Researcher: The target is the small subunit of exodeoxyribonuclease 7 from Eubacterium: MENKKNIEQNFNEVEKIIEAMQKEDVTLDESFKLYNQGLKIIKDCNQQIETIEKQIKIINEEAQQNV

The starting minibinder is: SEKRNALILELSMLLPIFKNIKAGGLPLSKELIEELIKELERIIEKVEKGEVSDEEVEEIERAVDRLYEKSINGEVTDEDIEELIKVLKKA

Predicted starting complex, target first:
Amino acid sequence: MENKKNIEQNFNEVEKIIEAMQKEDVTLDESFKLYNQGLKIIKDCNQQIETIEKQIKIINEEAQQNV
Amino acid sequence: SEKRNALILELSMLLPIFKNIKAGGLPLSKELIEELIKELERIIEKVEKGEVSDEEVEEIERAVDRLYEKSINGEVTDEDIEELIKVLKKA
Repeated sequence: MENKKNIEQNFNEVEKIIEAMQKEDVTLDESFKLYNQGLKIIKDCNQQIETIEKQIKIINEEAQQNV
Repeated sequence: SEKRNALILELSMLLPIFKNIKAGGLPLSKELIEELIKELERIIEKVEKGEVSDEEVEEIERAVDRLYEKSINGEVTDEDIEELIKVLKKA
């Protein structure tokens, strides 16, 4: 539950980064910096999602074996 | 799903990058960059509509990761752009 809220907060931060990248006066260097910032957030979110999915997969496999 | 949302956001960051590159005169084919932009827009729409399978999401994520790894080293070529386009067109 708390991990899901953190993921949502991180996705909201990425949405703000996307808005910043869309401004007309953003240079290519600035857009690469913004992309790297957003990608780091996304990669951290993906690691959290993968951890949650592994935990769910283990629980499901244990349930199937015990049925 | 959260994985689909993550992909949508990652692809949505790529759009302004490549639009900026098209304007900025990098040594990449403008025609390939324009094609990539069109395919990114198409795929974002399909993922939003739920028309992309989990396997396709993973394939696209891996292709974007490969391109990103090359971008860190400054090694992106037309062939790398073509490879990403090929993966996107499969979906």

How does it sit?

Modeller: Every structure and outcome here is computed, not measured. The binder's first helix lies along a largely hydrophobic surface that includes target Phe11, Val14, Ile18, Met21, Phe32 and Tyr35. From its third helix, Tyr68 rests against target Tyr35 and Leu39, and Asp65 forms a salt bridge with target Lys43.

Researcher: What does S12K do, in the first helix?

Modeller: Predicted affinity rises. Serine only grazes target Ile18, whereas lysine lies against it, probably using the hydrocarbon part of its longer side chain. Binder Leu9 also reaches Ile18, and binder Glu61 gains a hydrogen bond to target Asn46. This becomes the best design so far, the base for further swaps.

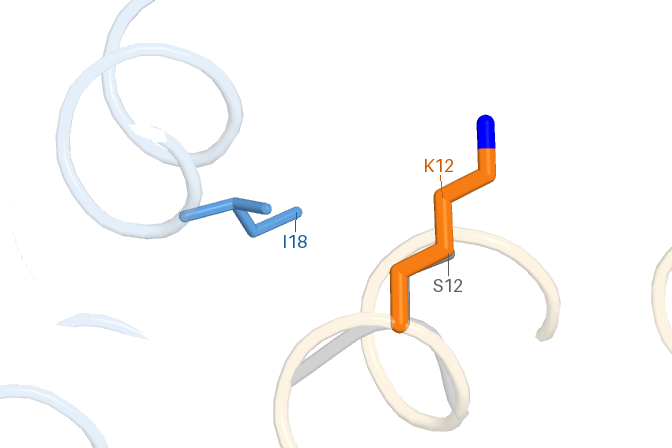
S12K beside target Ile18, with the old side chain gray, the new one orange and the target blue. Each close-up shows one of several predicted models, with close polar atoms joined by dashes; the text counts only contacts that most of the models share.

Researcher: And M13Y/I17W, along the same helix?

Modeller: The calculation strongly disfavors it and finds no reliable placement. Binder Met13 normally nestles among target Val14, Ile18, Tyr35 and Gly38, with binder Ile17 against target Met21 and Phe32. The rings may be too bulky, though neither swap can be blamed alone.

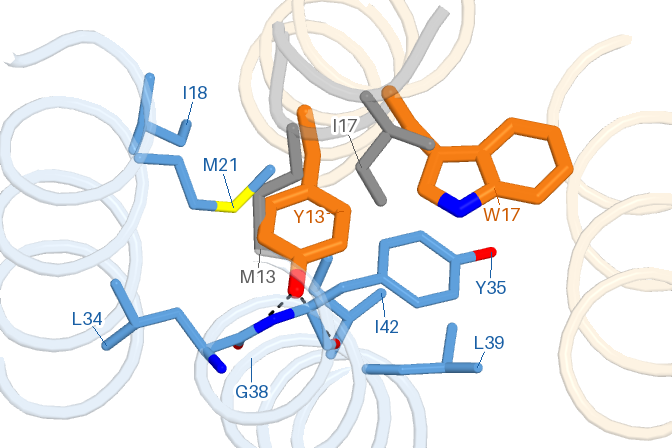
M13Y/I17W near target Ile18, Met21, Tyr35 and Leu39.

Researcher: What about L9A/P16I?

Modeller: Predicted affinity falls sharply. Binder Leu9 covers target Phe11, Val14, Glu15 and Ile18, a patch alanine hardly reaches. Isoleucine at binder position 16 keeps target Met21 and adds Gln22, so losing leucine seems the likelier cause.

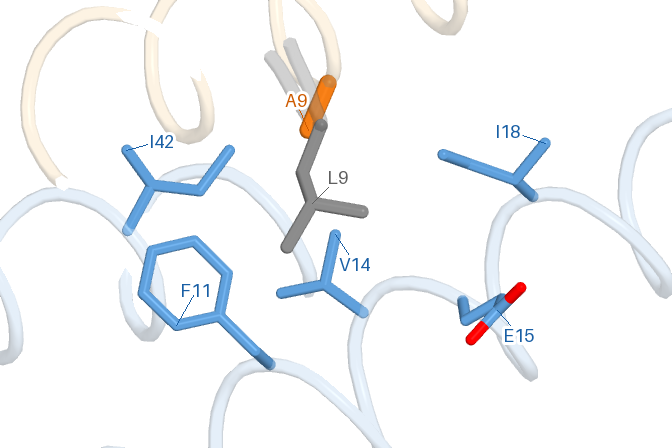
L9A facing target Phe11, Val14 and Ile18.

Researcher: How does L9W/V64F fare?

Modeller: The modelled interaction gets much weaker, with no dependable arrangement of the complex. Tryptophan may overcrowd leucine's patch, or phenylalanine may not fit in the third helix, where valine just brushes target Tyr35.

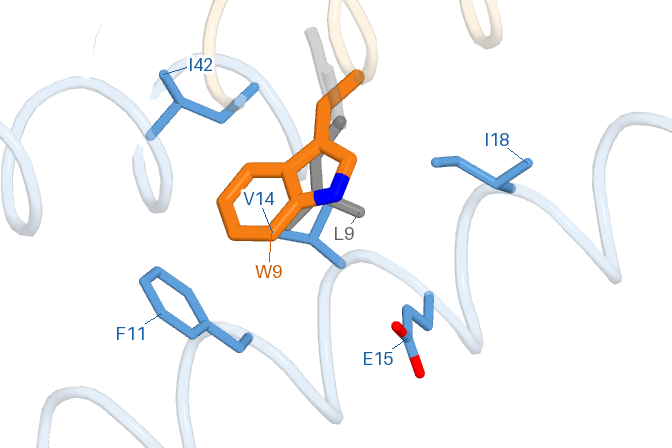
L9W by target Phe11, Val14 and Ile18.

Researcher: And E2F/L14Y, both in the first helix?

Modeller: The predicted effect is negative. Phenylalanine keeps glutamate's contact with target Ile49 and adds Ile7 and Phe11, while tyrosine meets target Tyr35 as leucine does. Binder Lys3 loses Ile49, but the contacts offer no clear explanation.

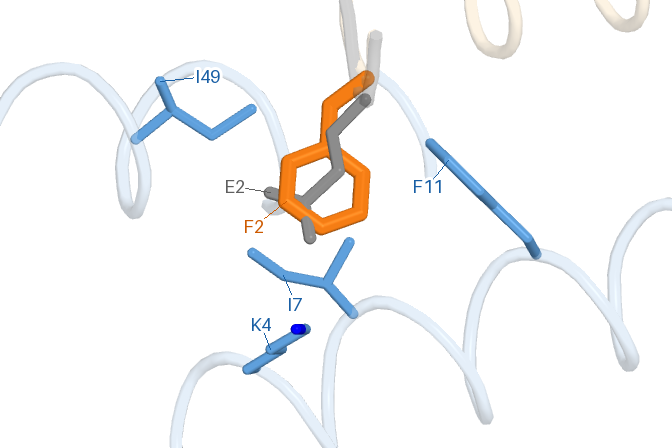
E2F near target Ile7, Phe11 and Ile49.

Researcher: What happens with I17Y/A63S?

Modeller: Predicted affinity holds about level. Tyrosine keeps isoleucine's target partners, Met21, Ser31, Phe32 and Tyr35, suggesting there is room for this ring. Binder position 63, in the third helix, makes no lasting contact either way. The best design so far still carries only S12K.

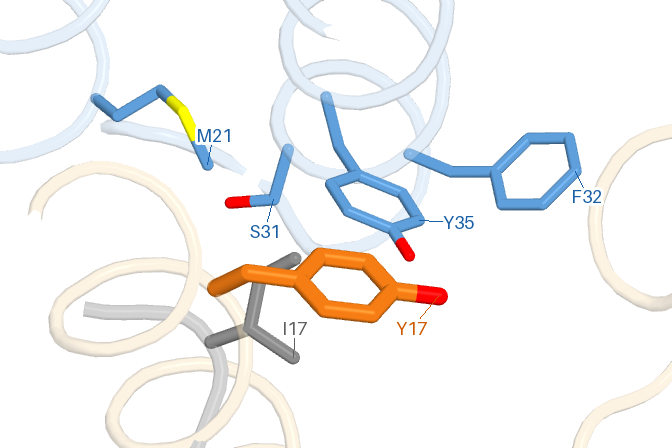
I17Y among target Met21, Ser31, Phe32 and Tyr35.

Researcher: And the A6M/K12L mutant?

Modeller: It is heavily disfavored by the calculation. Binder Ala6 touches target Phe11, and methionine extends to Ile42 and Cys45 as well. Leucine, like lysine, meets target Ile18. Methionine might crowd the helices, but its effect cannot be separated from losing lysine.

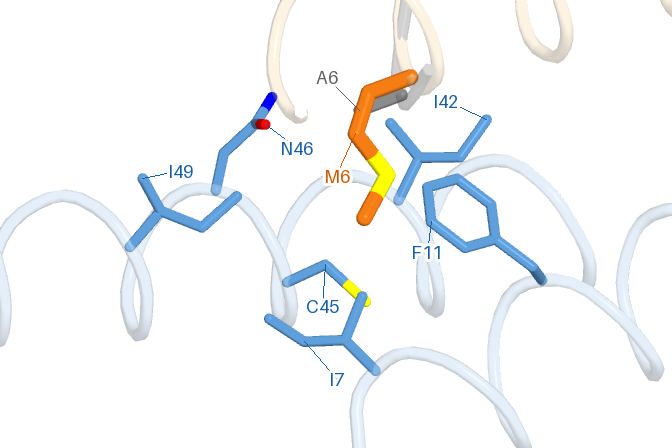
A6M near target Phe11, Ile42 and Cys45.

Researcher: What does N5G do?

Modeller: The predicted effect is neutral. Asparagine leans on target Phe11 and glycine scarcely touches it, so that contact appears to contribute little.

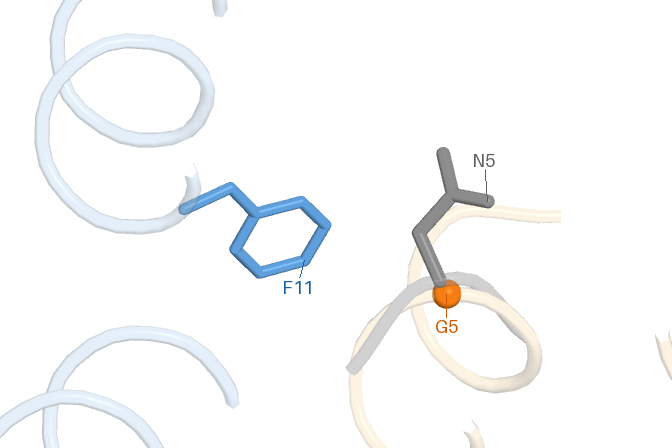
N5G beside target Phe11.

Researcher: And L9D?

Modeller: Predicted affinity decreases steeply. Aspartate keeps target Val14 and Ile18 but loses Phe11 and Glu15. A negative charge is probably costly to bury on this greasy patch, especially near Glu15. As a lone swap, it points to the value of binder Leu9.

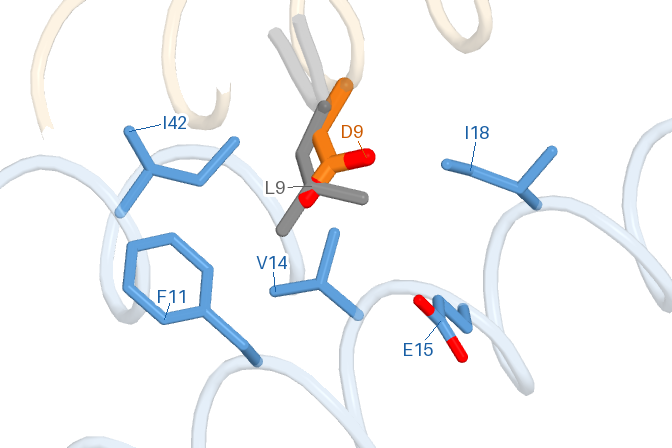
L9D facing target Phe11, Val14, Glu15 and Ile18.

Researcher: How about E2L/K12A?

Modeller: The modelled interaction gets weaker. Leucine retains target Ile49 and adds Lys4 and Ile7, while alanine nearly loses target Ile18. Shortening binder Lys12 may be the cost, although the pair leaves that open.

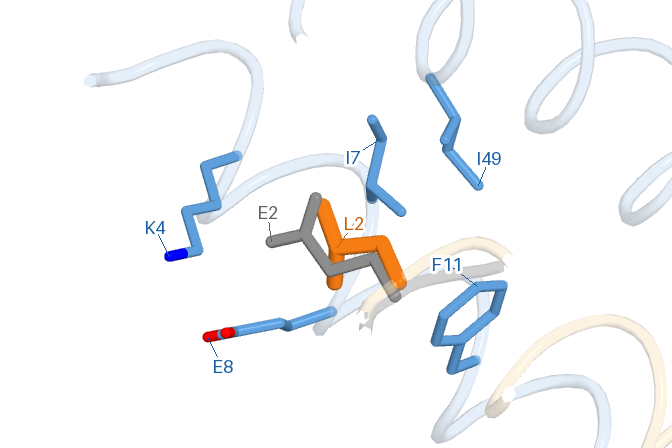
E2L near target Lys4, Ile7 and Ile49.

Researcher: What comes of N5Q/M13R?

Modeller: The predicted effect is strongly negative, and the binder has no trustworthy placement. Since binder position 5 tolerates glycine, suspicion falls on arginine, which would bring a charge into methionine's hydrophobic pocket.

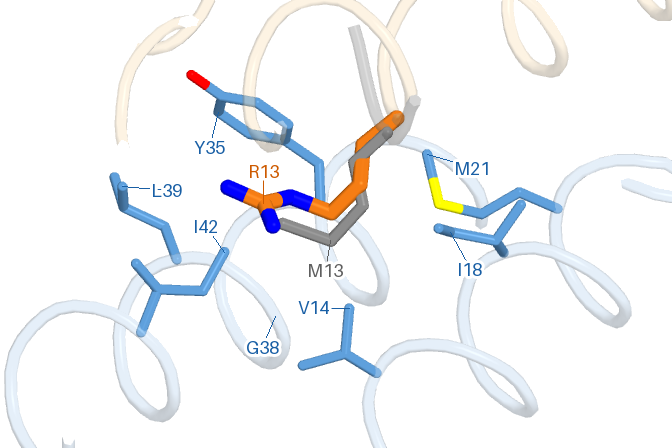
M13R by target Val14, Ile18, Tyr35 and Leu39.

Researcher: And L14P?

Modeller: Predicted affinity falls. Proline still touches target Tyr35, but binder Leu9 and Lys12 lose target Ile18, and binder Lys3 loses target Ile49. Proline cannot donate a backbone hydrogen bond and may distort the first helix here.

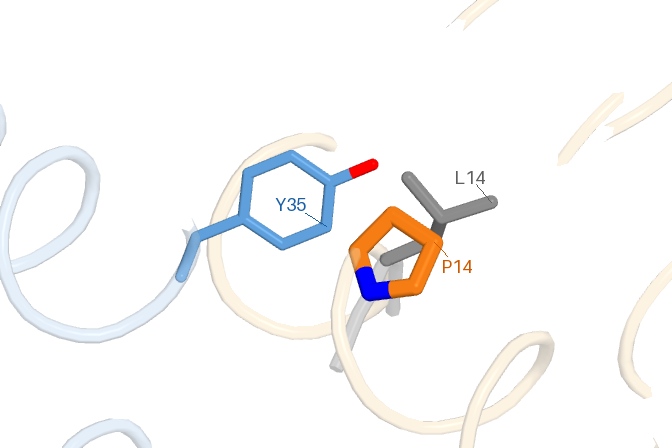
L14P beside target Tyr35.

Researcher: What about N5Y/E10D?

Modeller: The modelled interaction is essentially unchanged. Tyrosine stays on target Phe11 and hydrogen-bonds to Glu15. Aspartate trades glutamate's contact with target Leu39 for packing and a hydrogen bond with Tyr35. The new bonds may merely replace bonds to water, and neither swap is kept.

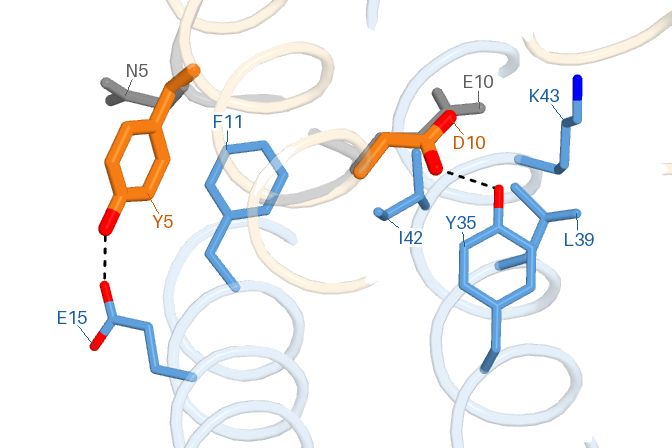
N5Y/E10D near target Phe11, Glu15, Tyr35 and Leu39.

Researcher: How does P16V/S71V fare?

Modeller: It is favored by the calculation. Binder Val16 keeps proline's contact with target Met21 and adds Gln22. In the third helix, where serine has no stable contact, binder Val71 settles against target Phe32 and Tyr35. Binder Ile21 also gains Phe32, though Leu9 and Lys12 let go of target Ile18. Covering the aromatic rings, removing a helical proline, or both could help. Both swaps join S12K in the best design so far.

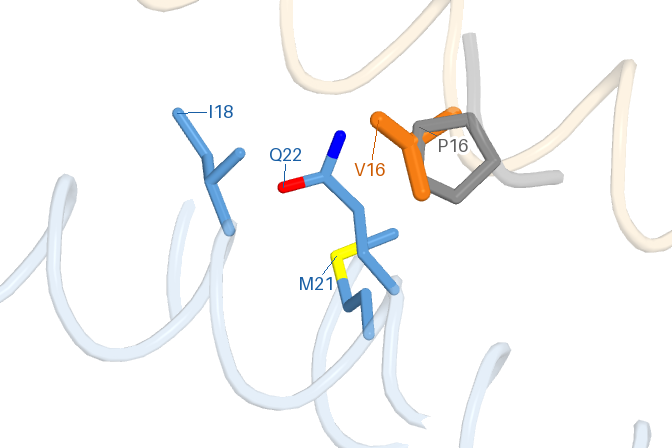
P16V beside target Ile18, Met21 and Gln22.

Researcher: And M13L/Y68S on that design?

Modeller: Predicted affinity increases. Binder Leu13 occupies methionine's pocket, keeping target Val14, Ile18, Tyr35, Gly38 and Ile42 but not Leu39. Binder Ser68 gives up tyrosine's contact with target Lys43 and hydrogen bond to Asn36, bonding instead to Tyr35, while binder Ile72 gains target Leu39. Leucine's lower flexibility or a closer fit around serine could account for it. Both are carried forward.

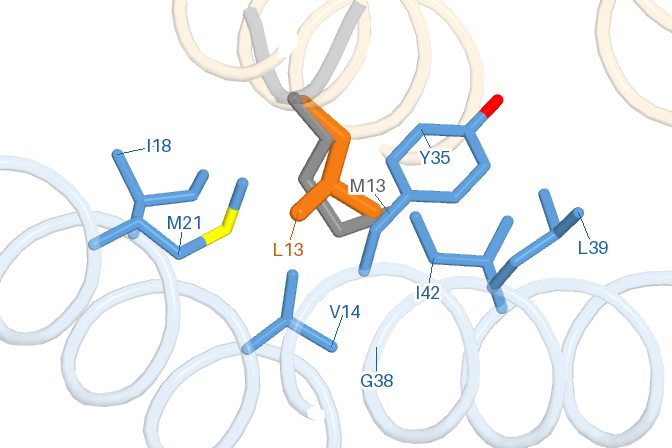
M13L among target Val14, Ile18, Tyr35, Gly38 and Ile42.

Researcher: What does V16Y/I17Y do?

Modeller: The calculation has no real preference. Binder Tyr16 adds target Ile18, but binder Tyr17 loses target Met21, and binder Ile21 and Val71 come off target Phe32. Gains and losses may cancel, and the best design so far stands.

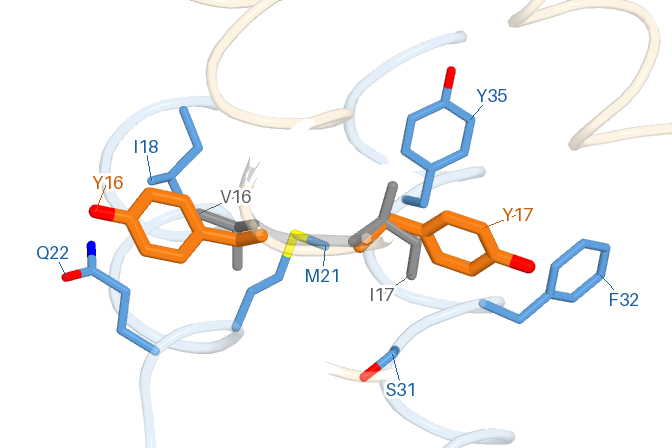
V16Y/I17Y near target Ile18, Met21, Phe32 and Tyr35.

Researcher: And E2H?

Modeller: Predicted affinity stays about the same, so the swap is not kept. Histidine retains target Ile7 and Ile49 and adds Phe11. Extra contact at this end of the helix again brings no apparent benefit.

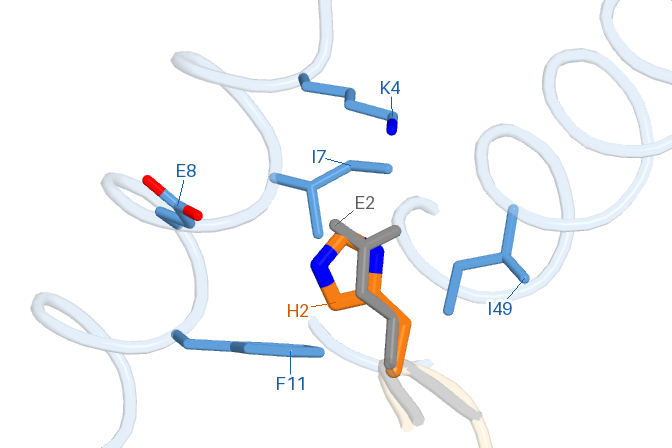
E2H near target Ile7, Phe11 and Ile49.

Researcher: Which design is best overall?

Modeller: The S12K/M13L/P16V/Y68S/S71V mutant, which the calculation favors far above the start, with a confidently predicted interface: SEKRNALILELKLLLVIFKNIKAGGLPLSKELIEELIKELERIIEKVEKGEVSDEEVEEIERAVDRLSEKVINGEVTDEDIEELIKVLKKA

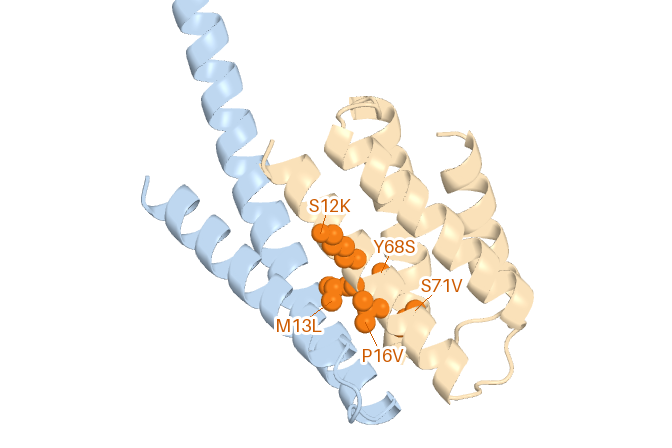
The final complex, target pale blue and binder pale orange, with side chains that differ from the start as orange spheres.

Researcher: What does this target want from a binder?

Modeller: The predictions favor medium-sized hydrophobic side chains at the heart of the first helix: Leu9 against target Phe11 and Val14, and Leu13 between target Ile18 and Tyr35. Binder position 17 accepts isoleucine or tyrosine against target Phe32, and lysine is preferred to serine at position 12. Binder Val16 and Val71 are favored together, as are Leu13 and Ser68, whose hydroxyl bonds to target Tyr35. Added contacts from binder positions 2 and 5 show no advantage.

The predictions argue against aspartate at binder position 9 and proline at 14. Less certainly, because the evidence comes from paired swaps, they discourage alanine or tryptophan at 9, arginine or tyrosine at 13, and extra bulk at 6.